Q: What is the target?

A: It is a SPOR domain-containing protein from Comamonadaceae bacteria, possibly just one domain of the full protein. The site spans several beta strands, neighbouring helices and the loops that join them.

Q: The binder is a nanobody, with residues numbered sequentially along the chain rather than by an antibody scheme.

Target sequence: MDEAAKAQALLDGKDVSAATPAVEGRFVVQVGAFSDAGKAREARLKVERAGLKTYTQVVETKDGRRTRVRVGPFADRAGADEAVAKLKKLDMSAAVLVL

Starting nanobody: QVQLVESVGGLVQPGDSLRLSCAASGPDFSKYFMAWFRQVPGKEREFVSHIGRKGYEFYADSVEGRFTISRDSAKRTVYLQMNTLAPEDTAAYYCAATRRFVGNALRAESYDSWGQGTLVTVSS

A model of the two together, with the target as the first chain:
């Protein structure tokens, strides 16, 4: 573990307070919005086998529930671009969102 | 090379539903990523929805929960079901497609084939 990197992150405000979540990442890569929870799970497993950590957001809509599958957050565009490159190898389109 | 033709749009009232279709001509429909964009005169083209060739769907926040994208390979057609329409949904709607990998579905530059557009008007 690189202690200089930890010190620099603290100086950059990434861990200094409960309010610094805003500096944890500004980019999210969305894999999809799924009405079928099983398909969301399959997508997560496929993406995670490729070395990307996923999370979900459930959105309640008038047409039912949707599960968004997302990767990130990333602090910079380079991290998001690496995730997109891995999704390309899986032939999965992506949406890059700026928070 | 794919050619895209949108269905005739319409004039509807707030709260109404309307379904747009986009017929694709050419081979290998299943290889295309498909999307809908919309444009109000004097403004930039705005992302609405995308469906990848594996069927994964994306929606702009402003339409998620009201609009649904789908595709029918037998008919070589992509659909946009628009429910609970509001005046702010008034726009020219364009169907878009590409065979190339889509790294950012929200960007119009990801798509290399476009329909001529169809007008949807939601009265105020």
């Amino acid at each position: 573990m690189d202690e200089a990197a930890k010190a620099q992150a603290l100086l950059d405000g990434k861990d200094v307070s409960a309010a610094t979540p805003a500096v944890e990442g500004r980019f999210v890569v969305q894999v999809g919005a799924f009405s079928d929870a099983g398909k969301a799970r399959e997508a997560r497993l496929k993406v995670e086998r490729a070395g990307l950590k996923t999370y979900t957001q459930v959105v309640e809509t008038k047409d039912g529930r949707r599960t968004r599958v997302r990767v990130g957050p990333f602090a910079d565009r380079a991290g998001a671009d690496e995730a997109v490159a891995k999704l390309k190898k899986l032939d999965m389109s992506a949406a890059v969102l700026v928070l | 090379q794919v050619q895209l033709v949108e269905s005739v749009g319409g004039l509807v009232q707030p709260g109404d539903s309307l379904r747009l279709s986009c017929a694709a001509s050419g081979p290998d429909f299943s290889k295309y990523f498909m999307a809908w964009f919309r444009q109000v005169p004097g403004k930039e083209r705005e992302f609405v929805s995308h469906i990848g060739r594996k069927g994964y769907e994306f929606y702009a926040d402003s339409v998620e929960g009201r609009f649904t994208i789908s595709r029918d390979s037998a008919k070589r057609t992509v659909y946009l079901q628009m429910n609970t329409l509001a005046p702010e949904d008034t726009a020219a709607y364009y169907c878009a497609a590409t065979r190339r990998f889509v790294g950012n579905a929200l960007r119009a530059e990801s798509y290399d084939s476009w329909g001529q557009g169809t007008l949807v008007t939601v009265s105020s």

What kind of evidence do we have?

A: Every structure and binding change here is a computed prediction, with nothing measured at the bench. Each candidate is a mutation of the binder, compared with the baseline, meaning the best design so far.

Q: Is N104L, in CDR3, worth making?

A: Probably not; binding is predicted to fall sharply. The binder's Asn104 rests against the target's Val96 and hydrogen-bonds to its backbone. Leucine keeps the packing, but its nonpolar side chain cannot make that bond, which may explain the drop. The binder's Tyr59 also loses a hydrogen bond to the target's Arg66.

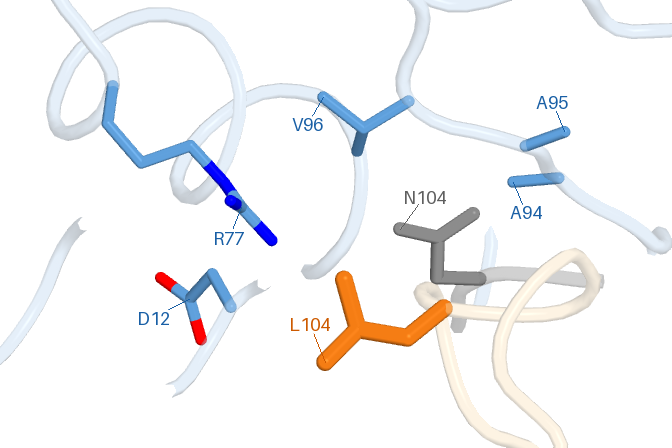
N104L near the target's Ala94, Ala95 and Val96, with the old side chain gray, the new one orange and target residues blue. Here and below, any dashes link polar atoms that lie close in one sampled model; only those that persist from model to model count as bonds in the text.

Q: Does Y56S, in CDR2, reduce binding?

A: Yes, it is predicted to. The binder's Tyr56 lies against a hydrophobic patch formed by the target's Val31, Phe34 and Met92. Serine only grazes the target's Val31 and Ser93, and seems too small to cover that patch.

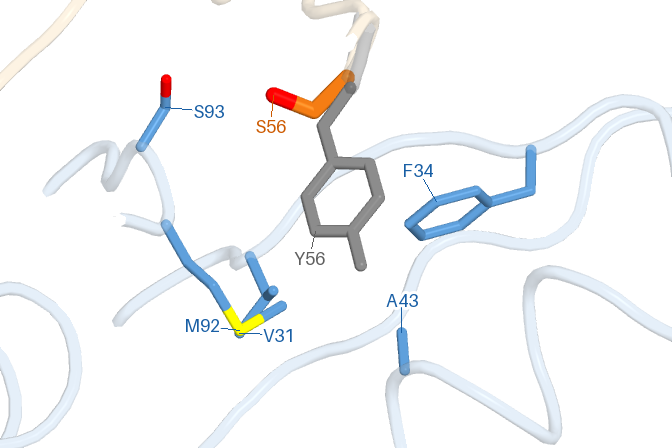
Y56S with the target's Val31, Phe34, Met92 and Ser93.

Q: Is binding worse or better with Y56W?

A: Worse, by prediction. Tryptophan keeps the target's Phe34 and Met92 and trades Val31 for Ala43, while the binder's His50 gains packing against the target's Ser93. Plenty of contact remains, so the reason is unclear, but a larger ring is apparently not enough.

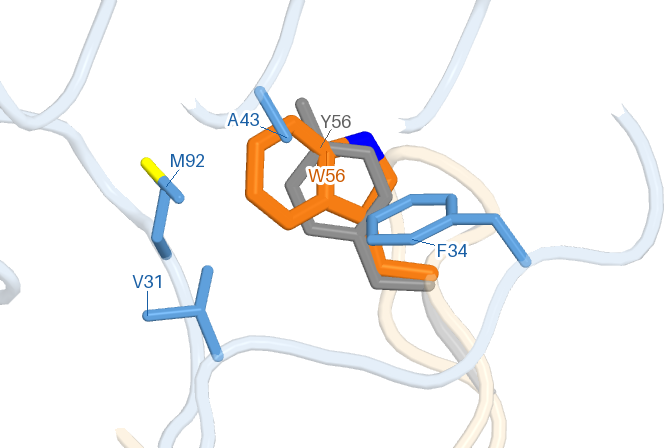
Y56W with the target's Val31, Phe34, Ala43 and Met92.

Q: With G52L, does the binder become less sticky toward the target?

A: Yes, far less sticky in the prediction. The binder's Gly52, in CDR2, just brushes the target's Ser93. With leucine, no reliable bound arrangement emerges, so its contacts cannot be read. A bulky side chain plausibly has no room here.

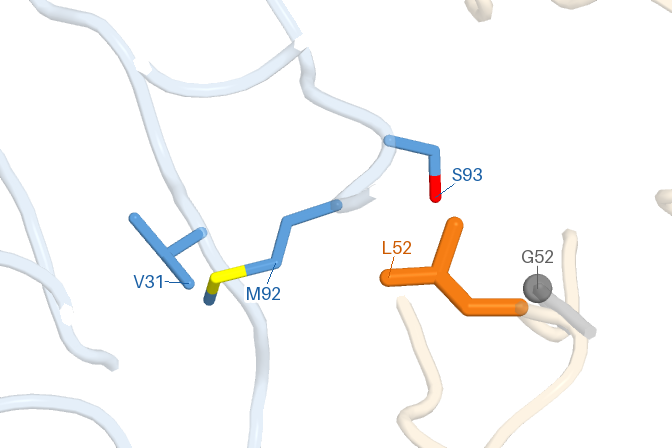
G52L laid onto the earlier design's pose, with the target's Val31, Met92 and Ser93.

Q: Would Y56F help or hurt the interaction?

A: It is predicted to hurt. Phenylalanine, which is tyrosine without the hydroxyl, still meets the target's Phe34 and Met92 but leaves Val31. The binder's Lys54 gains a hydrogen bond to the backbone of the target's Leu90, while Tyr59 loses its bond to the target's Arg66. The hydroxyl may help seat the ring, although it shows no hydrogen bond to the target.

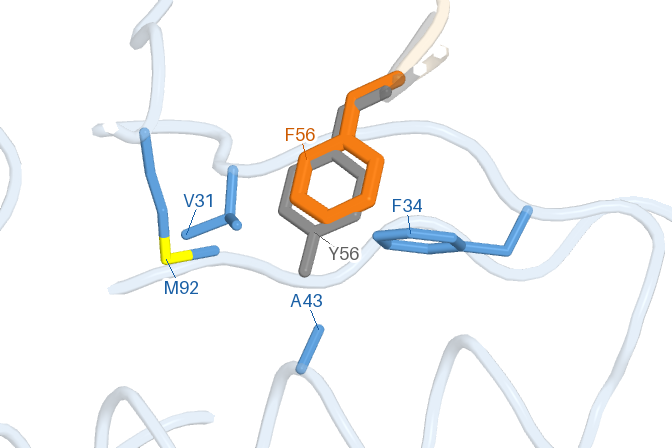
Y56F with the target's Val31, Phe34, Ala43 and Met92.

Q: What about F101M, in CDR3? Worth it?

A: Probably not; weaker binding is expected. The binder's Phe101 nestles against the target's Val84, Leu87 and Lys88, along a helix, and Met92 just beyond. Methionine keeps only Lys88 and picks up Asp91. Its flexible chain probably fills this largely nonpolar surface less well than a flat ring.

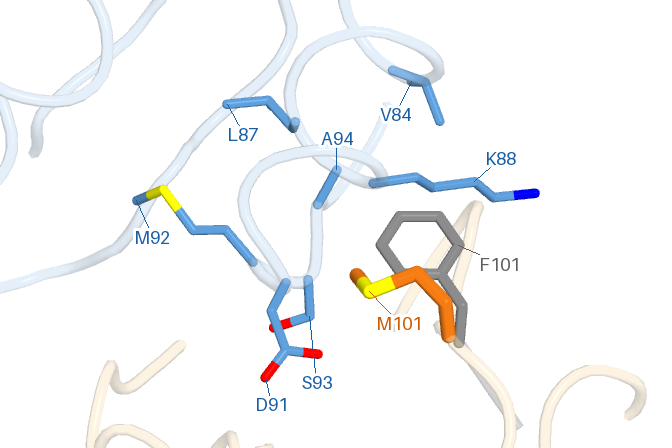
F101M with the target's Val84, Leu87, Lys88, Asp91 and Met92.

Q: Does N104W weaken binding?

A: Yes, the prediction is weaker. Tryptophan presses against the target's Val96 and Arg77 but, like leucine, lacks asparagine's bond to the Val96 backbone. Elsewhere, the binder's His50 gains packing on the target's Ser93, Tyr59 loses its bond to the target's Arg66, and Leu106 leaves the target's Ala95. Extra bulk seems a poor substitute for the hydrogen bond.

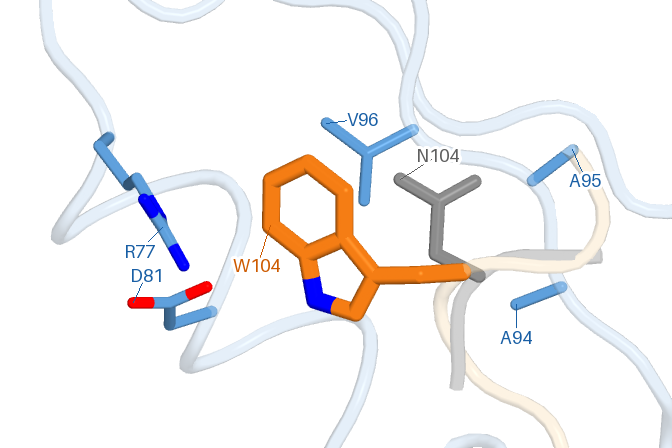
N104W with the target's Arg77, Ala95 and Val96.

Q: Is Y56T better or worse for binding?

A: Worse, as modelled. Of tyrosine's partners on the target, threonine reaches only Phe34, and the bond from the binder's Tyr59 to the target's Arg66 disappears again. With smaller and larger replacements all falling short, tyrosine's particular shape and polarity seem to suit this patch.

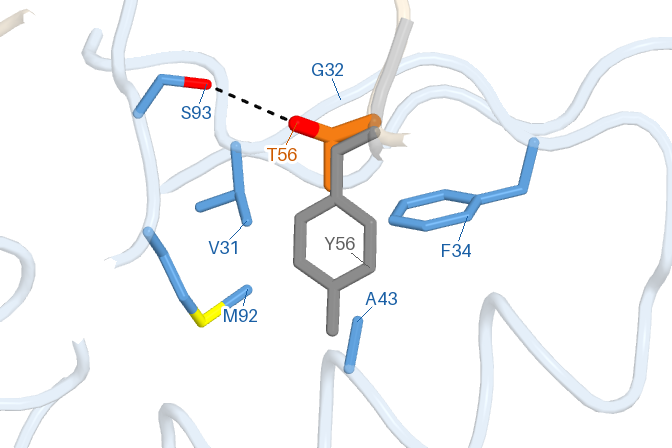
Y56T with the target's Val31, Phe34 and Met92.

Q: Does L106A make the binder less sticky?

A: Yes, it is computed to be less sticky. The binder's Leu106, in CDR3, leans on Ala95 and Leu97 in a target strand, whereas alanine makes no lasting contact. The binder's Tyr59 gains packing on the target's Ala33, but that apparently does not repay the lost hydrophobic contact.

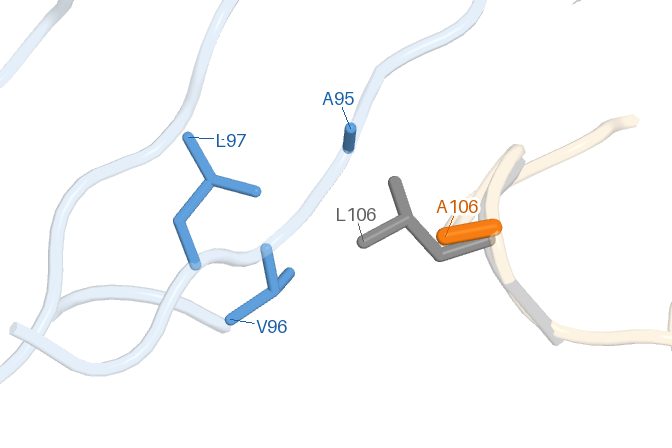
L106A with the target's Ala95, Val96 and Leu97.

Q: Would F101Y help or hurt?

A: It is predicted to help, and this candidate becomes the baseline. Tyrosine keeps the ring against the target's Val84, Lys88 and Met92, trades Leu87 for Ser93, and adds hydrogen bonds to the backbone of Lys88 and Met92. The likely benefit is a hydroxyl that finds polar partners while the ring continues to pack.

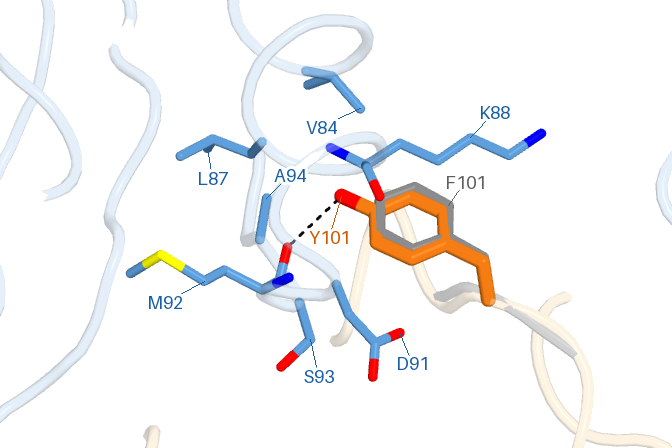
F101Y, with the old binder laid onto the new pose, near the target's Val84, Lys88, Met92 and Ser93.

Q: Is K54R, in CDR2, worth making?

A: Not for binding; little change is expected, so the baseline keeps lysine. Both side chains rest against the target's Asp91. Arginine also comes close to the target's Lys46, another positive charge, with no evident net cost.

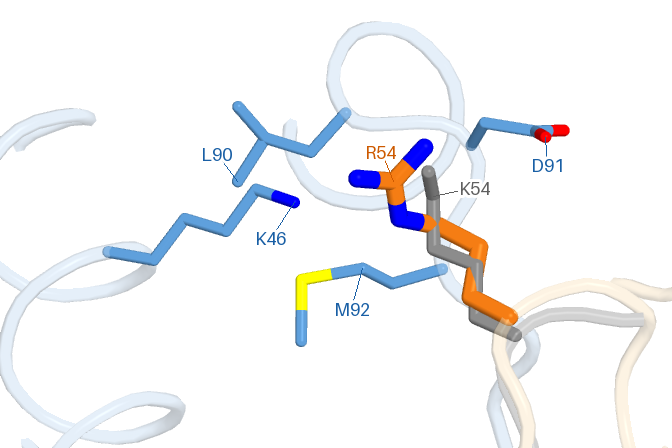
K54R with the target's Lys46 and Asp91.

Q: Does Y111L, in CDR3, reduce binding?

A: Yes, a reduction is predicted. Neither residue has a stable contact with the target, so the effect is probably indirect, perhaps through the shape of CDR3. The binder's Phe33, Phe58 and Tyr101 lose packing on the target's Ser93, Gln30 and Val84, respectively, and its Lys54 nears the like-charged target Lys46. New contacts from the binder's Tyr59 and Phe67 to the target's Ala33 and Arg66 apparently do not compensate.

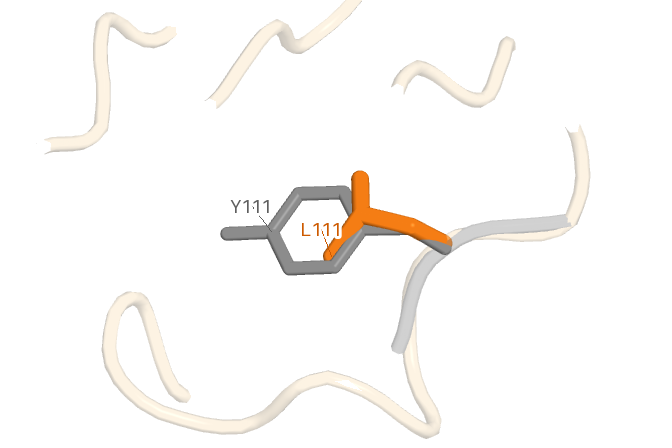
Y111L, with the old binder laid onto the new pose and no target residue close enough to draw.

Q: Is binding worse or better with R107H?

A: Neither; it is predicted to be about the same, and the baseline stands. At this CDR3 position, neither arginine nor histidine engages the target consistently, so there seems to be little to lose or gain.

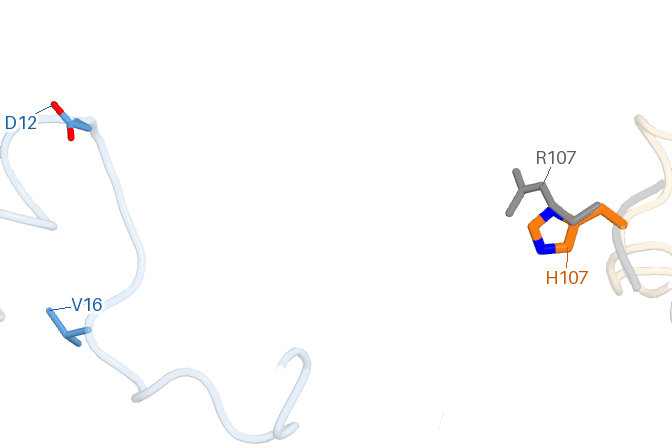
R107H with the target's Asp12 and Val16.

Q: And with R107V, does the binder become less sticky?

A: No, it is modelled as about equally sticky. Valine also forms no persistent contact, which suggests that neither charge nor length matters much here. The baseline keeps Arg107.

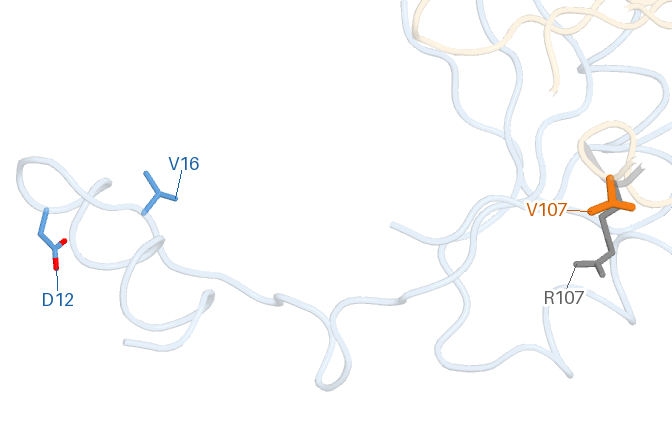
R107V with the target's Asp12 and Val16.

Q: Would N104Q help or hurt the interaction?

A: It should help, according to the prediction, and it joins F101Y in the baseline. Glutamine keeps asparagine's hydrogen bond to the backbone of the target's Val96, though not the packing there, and its own backbone now bonds to that of the target's Ala94. The binder's Gly65 also gains a backbone bond to the target's Thr61.

The gain comes even though the binder's Tyr101 leaves the target's Ser93 and Leu106 leaves the target's Ala95 and Leu97. Unlike leucine and tryptophan, glutamine preserves the amide, and its extra length may let the loop settle better along the target's strand.

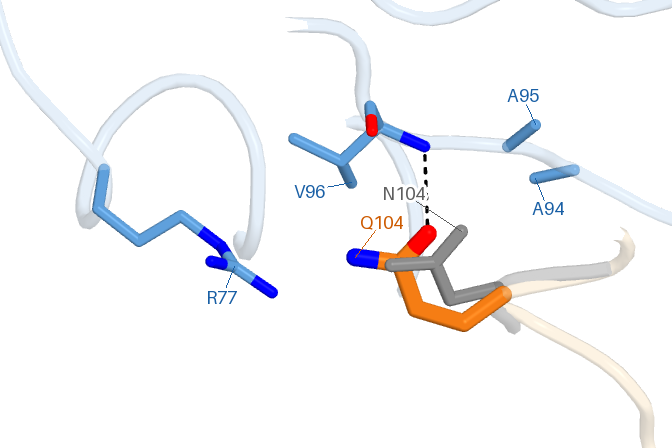
N104Q with the target's Ala94, Ala95 and Val96.

Q: With that baseline, is K54R worth it?

A: Not for binding; again no real change is expected. Arginine keeps lysine's contact with the target's Asp91 and approaches the target's Lys46, as before. The two positive side chains look interchangeable, and lysine stays.

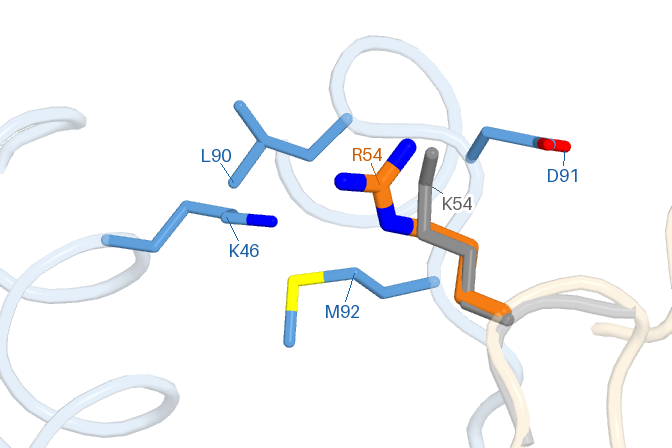
K54R with the target's Lys46, Leu90 and Asp91.

Q: Does G52S reduce binding?

A: No, predicted binding holds, and the baseline keeps glycine. Serine, like glycine, only skims the target's Ser93. The binder's Tyr101 and Val102 gain packing on that residue, while Gly65 loses its bond to the target's Thr61. Set beside leucine, this suggests room for a small side chain only.

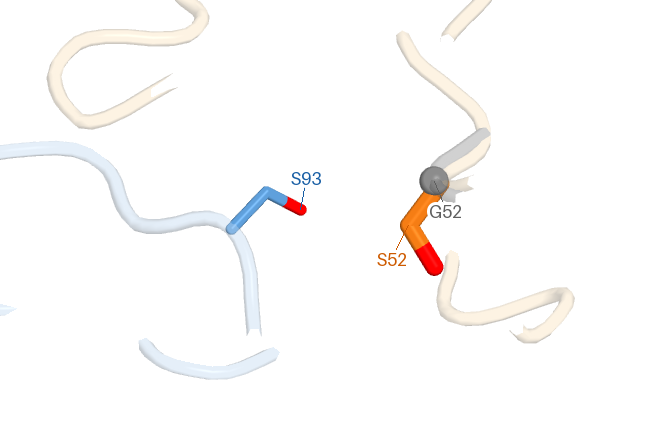
G52S with the target's Ser93.

Q: Is binding worse or better with Y101P?

A: Much worse, by prediction. In this baseline, Tyr101 sits against the target's Leu87, Lys88 and Met92 and bonds to the Met92 backbone. Proline touches Lys88, Asp91 and Met92 but loses Leu87 and the hydrogen bond. The binder's Val102 gains a backbone bond to the target's Ser93, while Gly65 loses its bond to the target's Thr61. Losing the aromatic ring and hydroxyl probably hurts, and proline's rigidity may also distort CDR3.

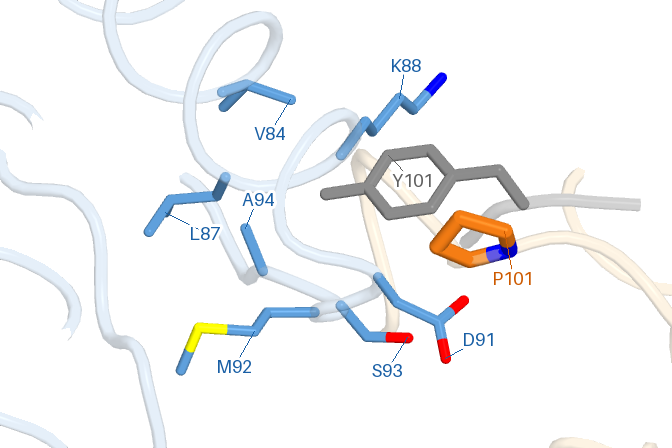
Y101P with the target's Leu87, Lys88, Asp91 and Met92.

Q: With A105V, in CDR3, does the binder become less sticky?

A: No, it is predicted to become stickier, and the mutation is carried forward. Alanine and valine make the same backbone-to-backbone hydrogen bond with the target's Ala94, so the contacts do not explain the gain. One possibility is that valine, which favors extended backbone shapes, steadies this stretch against the target.

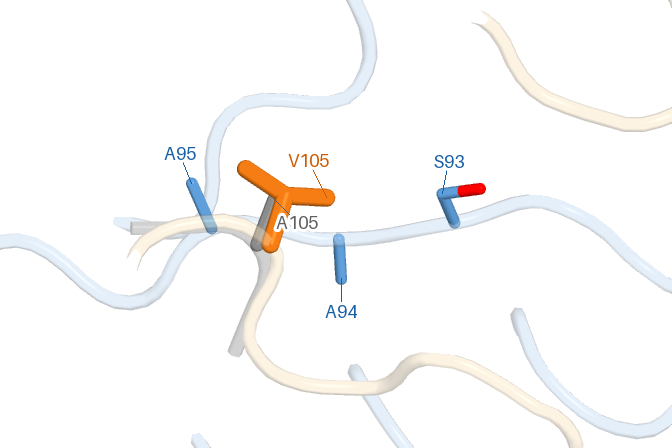
A105V with the target's Ser93, Ala94 and Ala95.

Q: Which design comes out best overall?

A: The one carrying F101Y, N104Q and A105V, all in CDR3. It is predicted to bind far better than the starting nanobody, with a confidently modelled interface.

Final nanobody: QVQLVESVGGLVQPGDSLRLSCAASGPDFSKYFMAWFRQVPGKEREFVSHIGRKGYEFYADSVEGRFTISRDSAKRTVYLQMNTLAPEDTAAYYCAATRRYVGQVLRAESYDSWGQGTLVTVSS

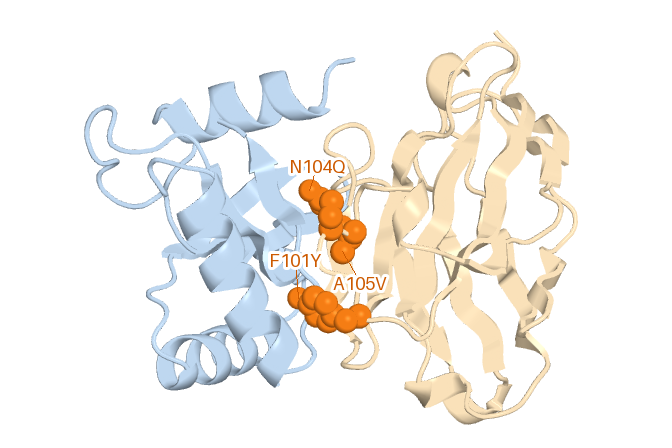
The whole final complex, with the target pale blue, the binder pale orange and side chains that differ from the start as orange spheres.

Q: What does this target want from a binder?

A: The predictions favor a CDR3 that combines packing with hydrogen bonds to the target's backbone. At binder position 101, that means tyrosine, whose ring meets the target's Val84, Leu87, Lys88 and Met92 while it bonds to the Met92 backbone. Position 104 does best with an amide that reaches the target's Val96 backbone, glutamine ahead of asparagine. Valine is preferred to alanine at 105 and, with the binder's Val102 and Gln104, makes backbone bonds to the target's Ala94.

In CDR2, the predictions favor tyrosine at 56, against the target's Phe34 and Met92, and glycine or serine at 52. Other binder contacts appear throughout the start and finish but are untested by mutation. Phe58 spreads over the target's strands, Arg53 pairs with the target's Asp91, Glu57 with its Arg66, and the framework's Asp61 and Glu64 with its Arg68. Binder position 54 accepts lysine or arginine, and 107 tolerates histidine or valine.

The predictions argue against bulk at 52, hydrophobic replacements at 104, methionine or proline at 101, and replacing Tyr56. They also favor keeping Leu106 and Tyr111, even though neither holds a steady contact with the target in the final design.